# Mutating a minibinder against a Devosia HEPN domain-containing protein

Our target is a HEPN domain-containing protein from Devosia: MTDLPHLGPKAIDAYNRFAKELAAFNYALRFAKPSGPVDSHTLFTLNGLIMVARRLFRRHPDLPRFFPVDTQGPMTQADLVITVARLTAASLHFEDRYAHLKMGAPRPKR

Our starting binder: MPRKRSFSELMRRFLYRLIDYIESGGPSTEKLEKIAELMAKLMNLVFERRRNGDKDTEINEKIKEILNEIKEVTKDDEEIKEDLKELKKQL

A model of the two together, with the target as the first chain:
């Protein structure tokens, strides 16, 4: 049984920015059609989220692994949603680990 | 004494299960596209729930509606069925 890595103030701030950006990206997805290619601007934004997630979750090997997306490569809207769902699940998982002990804010126990 | 799991924990497990279901190669293209559409709506509502608090009845009812649609599309998977049952208890 290994202890959780400590989160300093900079890591907490980085996570909070990532979570806000992911939420904004999730908001935009509800307007996407389920077919057709994803444009390069969207792939660039997704790749940015992925790169931040890779840094944030590096010390958490049981979270999903993420790889850079080829911003010139093909991706369907369904593949995009699946990728964002992995990011969302990883975010929820990360918050479960740190919700009550290590993020510098008290959390109610439930 | 009943064991409590957070909505976040249950939602995370459910999302992983849906991803596994999609990647198994069993669902038809039409089913996959419907699931992706429903997942996008669900993820948006989950973030709204976090911003507005877990007591917002309107948001919780919208989430229930989406979960019911997912249940119908994935009705042949018992693990997803059980996950949905647990999630609905938190709403």
């Amino acid at each position: 049984m290994t202890d959780l890595p400590h989160l300093g103030p900079k890591a907490i701030d980085a996570y909070n920015r990532f979570a806000k950006e992911l939420a904004a990206f999730n908001y935009a997805l509800r307007f996407a059609k389920p077919s057709g290619p994803v444009d390069s601007h969207t792939l660039f934004t997704l790749n940015g989220l992925i790169m931040v997630a890779r840094r944030l979750f590096r010390r958490h090997p049981d979270l999903p692994r993420f790889f850079p997306v080829d911003t010139q490569g093909p991706m369907t809207q369904a593949d995009l949603v699946i990728t964002v769902a992995r990011l969302t699940a990883a975010s929820l998982h990360f918050e479960d680990r740190y919700a009550h002990l290590k993020m510098g804010a008290p959390r109610p126990k439930r | 004494m009943p064991r409590k799991r957070s909505f976040s924990e249950l939602m995370r497990r459910f999302l992983y299960r849906l991803i596994d279901y999609i990647e198994s190669g069993g669902p038809s293209t039409e089913k996959l596209e419907k699931i992706a559409e429903l997942m996008a709506k669900l993820m948006n509502l989950v973030f709204e729930r976090r911003r507005n608090g877990d007591k917002d009845t309107e948001i919780n009812e919208k989430i229930k509606e989406i979960l019911n649609e997912i249940k119908e599309v994935t009705k042949d998977d018992e693990e997803i069925k059980e996950d949905l049952k647990e999630l609905k208890k938190q709403l």

Every structure and outcome here is a computational prediction, not a measurement.

## L15D/I22V/M39Q/F47Y

Let's begin on the binder's first helix, where L15 rests against target T88 and A89, and I22 against target I82. On its second helix, M39 grazes target V81 and A85, while F47 covers target L22, A23 and T88.

This mutant ranks far worse than the start, and no reliable bound structure emerges. Burying aspartate's charge in place of leucine is a plausible cause, though we cannot separate the mutations.

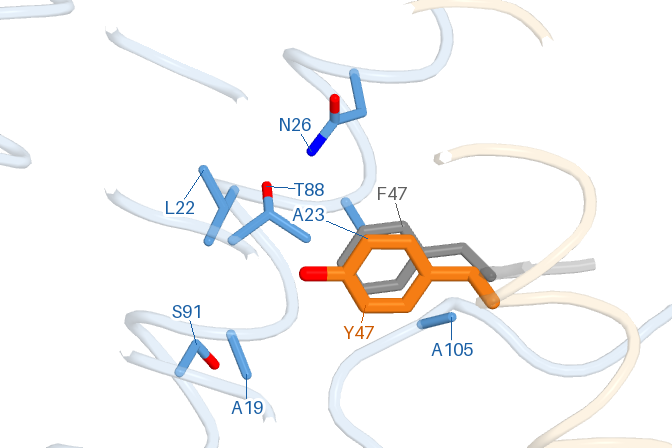
F47Y near target L22, A23 and T88, with the old side chain gray, the new one orange and target residues blue. Each close-up shows one of several predicted models, with close polar atoms joined by dashes; a bond that most other predictions lack is treated as absent in the text.

## M39Y

Now take binder M39 alone, with its light touch on target V81 and A85.

The modelled interaction gets weaker. Tyrosine hydrogen-bonds to target N26 and T88 and presses against target V81, V84 and A85, but binder M43 loses the last two. The ring may gain its contacts by crowding a useful neighbor.

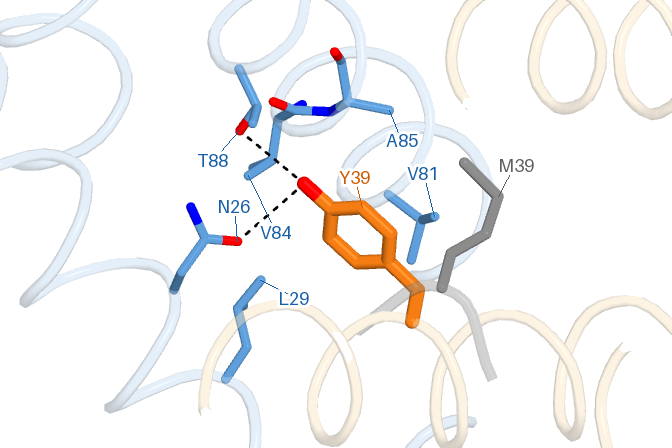
M39Y among target N26, V81, V84, A85 and T88.

## E9A/R12K/I22E/E33A

Binder R12 lies across target A89, L92 and H93 and forms a salt bridge with target D96, which binder E9 brushes. Binder I22 and E33 meet target I82 and P34, respectively.

The combination is predicted to be very damaging and has no dependable pose. A charge facing nonpolar target I82 could contribute.

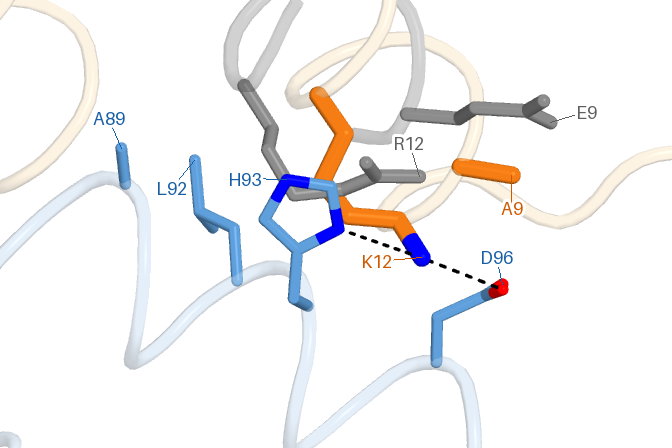
R12K and E9A near target A89, L92, H93 and D96.

## S6T

In a binder loop, S6 just reaches target D96.

The ranking hardly moves, so we keep serine. Threonine makes the same faint contact, suggesting its extra methyl group has little to do.

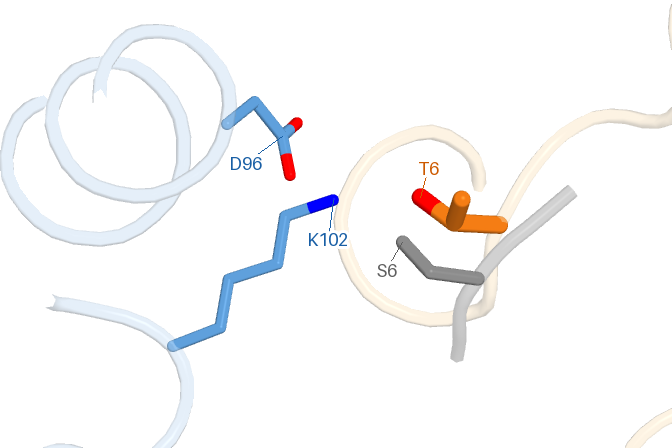
S6T beside target D96 and K102.

## E23V

Next comes E23, on the binder's first helix, salt-bridged to target R86.

This mutation is expected to reduce affinity. Valine only skims target I82, while binder L15 and N44 lose target T88 and R30, respectively. The charge pair probably helps seat the binder.

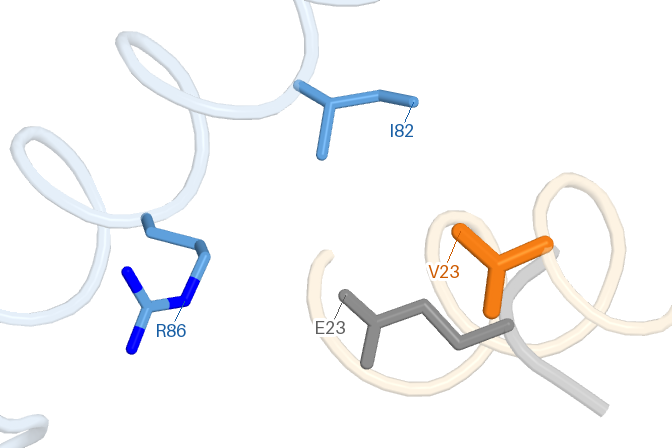
E23V facing target I82 and R86.

## S8Q/M11A/R12D/N44F

Binder S8 hydrogen-bonds to target D96, the salt-bridge partner of binder R12. Binder M11 touches target L92, and binder N44 meets target Y27 and R30.

The modelled interface deteriorates sharply, leaving no trustworthy pose. The new aspartate may repel target D96, and shortening methionine may sacrifice packing.

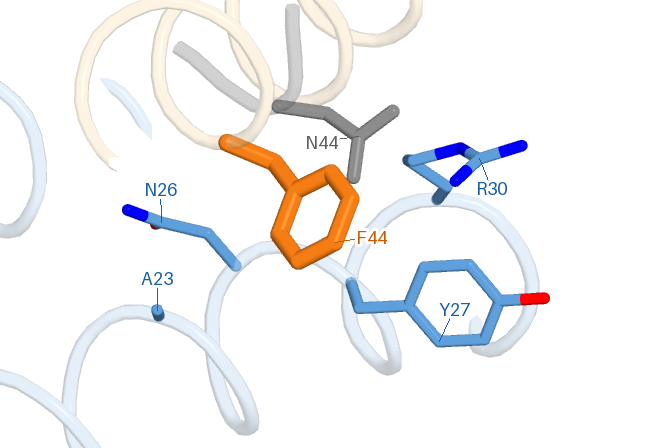
N44F near target N26, Y27 and R30.

## R12A

What if only binder R12 changes? Recall that it spans target A89, L92 and H93 and pairs with target D96.

This mutant ranks far better and becomes the running best. Alanine still touches target A89 and H93, and binder S6 now hydrogen-bonds to target D96, although binder E9 also approaches that like charge. Perhaps a small side chain lets the helix settle closer, outweighing the lost salt bridge.

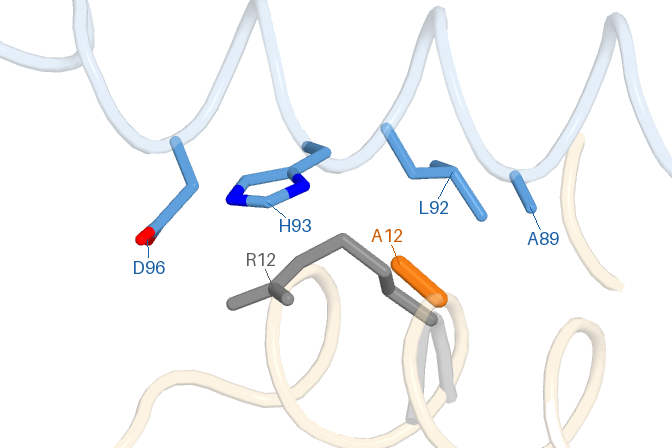
R12A against target A89, L92, H93 and D96.

## Y16E/R50M/K71G/D83L

Binder Y16 contacts target P64, A89 and the A90 backbone. Binder R50 pairs with target E95 and touches target G104. K71 and D83, on the binder's third and fourth helices, have no lasting target contact.

Predicted affinity is essentially unchanged, and none of these is kept. Binder E16 hydrogen-bonds to target H93, and binder M50 lies against target L92 and E95. Gains may offset losses here.

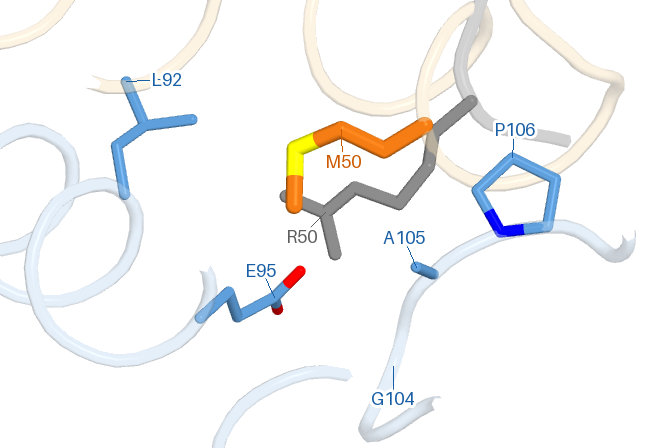
R50M near target L92, E95 and G104.

## A12Q/I19V/E23T/E37Q

Binder A12 sits against target A89 and H93, and binder I19 against target I82, A85 and R86. Binder E23 pairs with that arginine, while binder E37 has no regular partner.

The modelled interaction becomes much weaker. Binder Q12 hydrogen-bonds to target D96 and binder Q37 reaches target P34, but binder V19 and T23 touch only target I82. Lost packing, the broken salt bridge and renewed bulk at position 12 are all suspects.

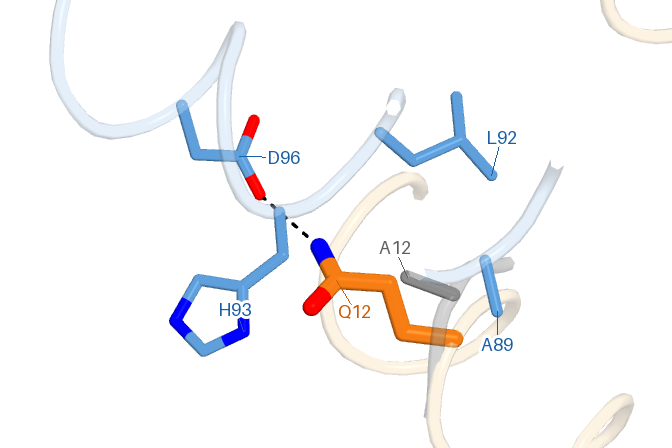
A12Q beside target L92, H93 and D96.

## M1S/S8L/Y16E/R51E

In the running best, S8 touches target L92, and Y16 meets target P64, A89 and A90. Binder R51 grazes target P106, and binder M1 has no persistent contact.

The modelled interface improves, making this the running best. Binder L8 leans on target E95 and D96, while binder E16 keeps target A89 and hydrogen-bonds to target H93. Binder A40 and M43 also pick up target N26.

Leucine's larger surface and preference for helices may help. Still, no single mutation can take the credit, and Y16E also appears in an earlier, neutral combination.

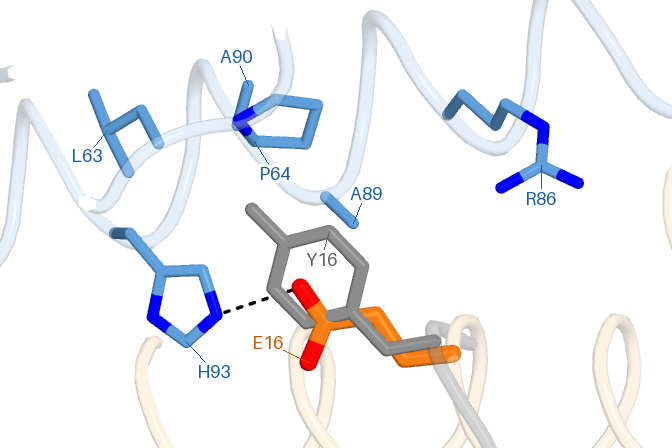
Y16E near target P64, A89, A90 and H93.

## A12R/F47L/E51L/G53S

Binder A12 now contacts target A89, L92 and H93, and binder F47 covers target L22, A23, N26 and T88. Binder E51 skims target P106, while the binder's loop residue G53 stays clear.

We see a large drop in predicted affinity. Binder L47 keeps the ring's partners and binder L51 reaches target G104, but binder E16 loses target A89 and H93, which the restored arginine touches. That fits crowding at position 12, without isolating it.

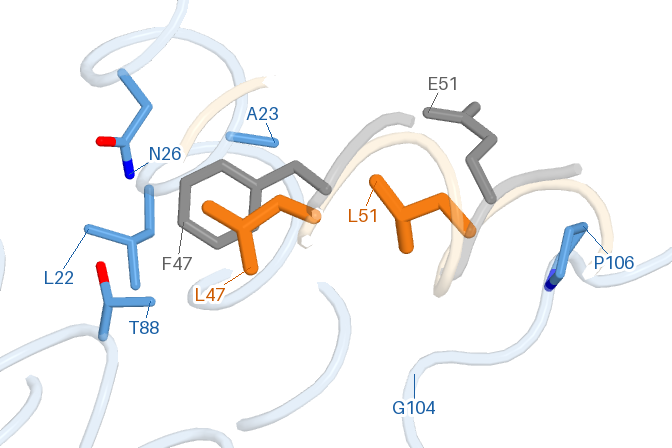
F47L and E51L with target L22, A23, T88 and G104.

## E16F/I22W/A36V/E37Y

Binder E16 engages target A89 and H93, binder I22 meets target I82, and binder A36 nestles against target A78 and V81. Binder E37 is free.

This mutant ranks far worse and cannot be placed with confidence. Every side chain grows, so the surfaces may no longer fit together.

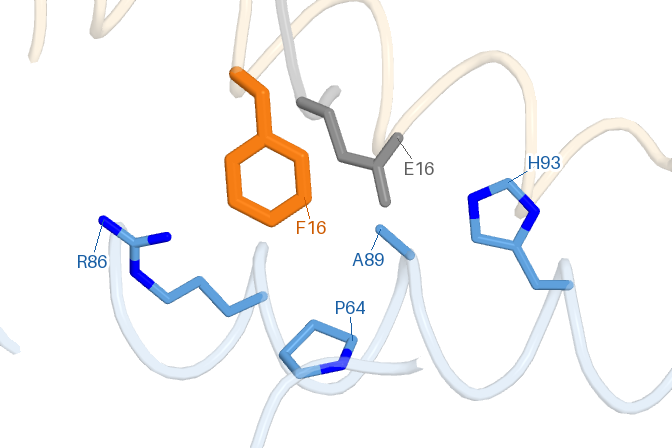
E16F, laid onto the earlier design's pose, near target P64, R86, A89 and H93.

## L8A/I22T/E37D/F47L

Here binder L8 starts against target E95 and D96, binder I22 against target I82, and binder F47 against target L22, A23, N26 and T88. Binder E37 again lacks a partner.

These mutations are expected to reduce affinity. Binder A8 touches target L92 instead, binder T22 scarcely reaches target I82, and binder L47 retains only target A23 and N26. Thinner nonpolar packing is a likely explanation.

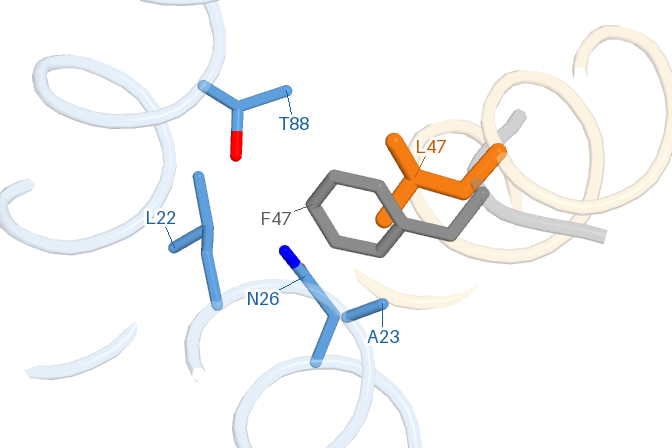
F47L against target L22, A23, N26 and T88.

## S6Y/R13N/F47N/E51F

Binder S6 hydrogen-bonds to target D96, and binder F47 occupies the patch around target L22. Binder R13 and E51 brush target H93 and P106, respectively.

The set is predicted to be severely damaging, with no convincing bound arrangement. Asparagine probably covers that patch poorly, and tyrosine may not reproduce serine's hydrogen bond.

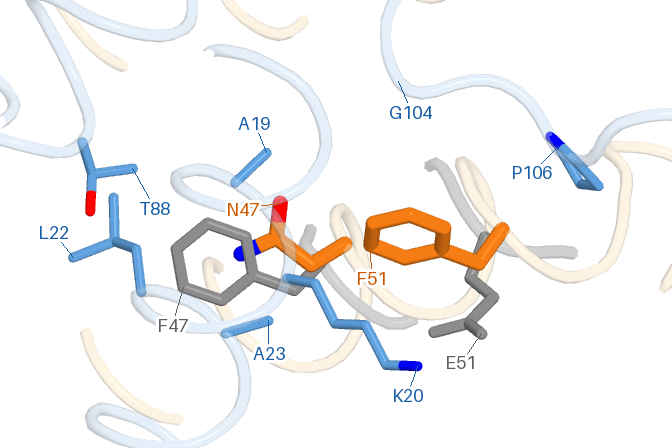
F47N and E51F, laid onto the earlier design's pose, near target L22, A23, T88 and P106.

## L32K

On the binder's second helix, L32 makes glancing contact with target A78.

Lysine is predicted to be tolerated, with no clear gain, and is not kept. It has no stable target contact, so its charge presumably stays in water.

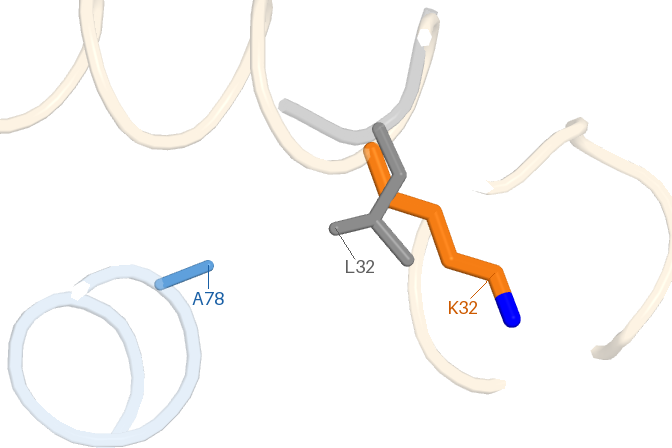
L32K beside target A78.

## R3Y/I19L/E33W/R50I

Binder I19 contacts target I82, A85 and R86, binder E33 meets target P34 and S35, and binder R50 holds target E95 and G104. R3, in a binder loop, has no consistent partner.

The modelled interface deteriorates greatly. The binder shifts, its L19 retains only target A85, and its W33 and I50 lose steady contact. Several anchors apparently give way together, and we cannot say which matters most.

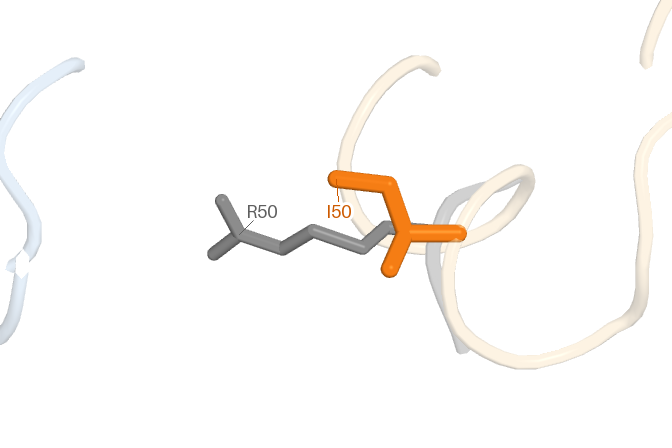
R50I, with the old binder laid onto the new pose and no target residue close enough to draw.

## E37F

Consider E37 alone, on the binder's second helix, without a steady target contact.

The mutant ranks about the same, so glutamate stays. Phenylalanine finds no partner either, suggesting this position lies outside the working interface.

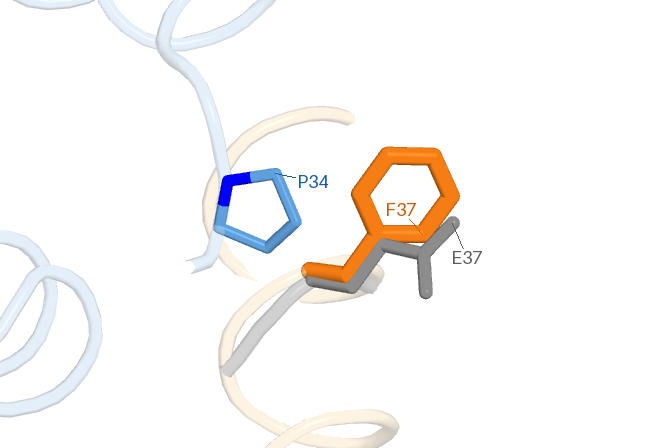
E37F near target P34.

## What this target wants

Our best design carries M1S/S8L/R12A/Y16E/R51E, ranks far better than the start and has a confidently predicted interface: SPRKRSFLELMARFLERLIDYIESGGPSTEKLEKIAELMAKLMNLVFERRENGDKDTEINEKIKEILNEIKEVTKDDEEIKEDLKELKKQL

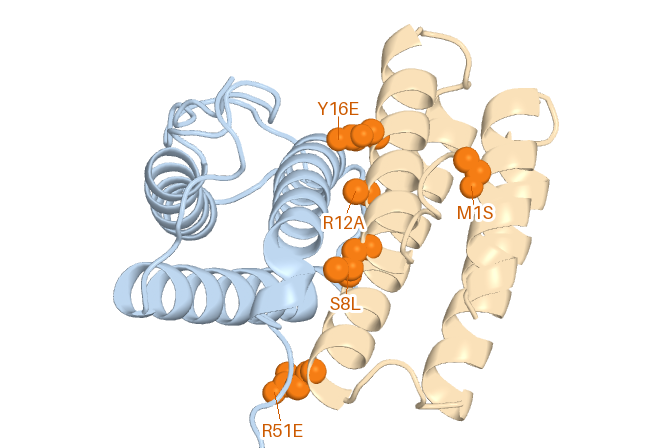
The final complex, with the target pale blue, the binder pale orange and side chains that differ from the start as orange spheres.

So what do the predictions favor? The binder's first two helices carry the interface. Single mutations give the clearest lessons: a small alanine at binder position 12, facing target A89 and H93; glutamate at binder position 23, paired with target R86; and methionine over tyrosine at binder position 39.

Less directly, the combined mutants and modelled contacts favor nonpolar packing from binder L8, M11, L15, I19, I22, M43 and F47, with small alanines at 36 and 40. Around these, binder S6, E16 and R50 supply polar partners for target D96, H93 and E95, respectively, although that last salt bridge appears replaceable.

The predictions argue against long side chains at binder position 12, charged or polar groups on the nonpolar patches, and added bulk that gains contacts at a neighbor's expense.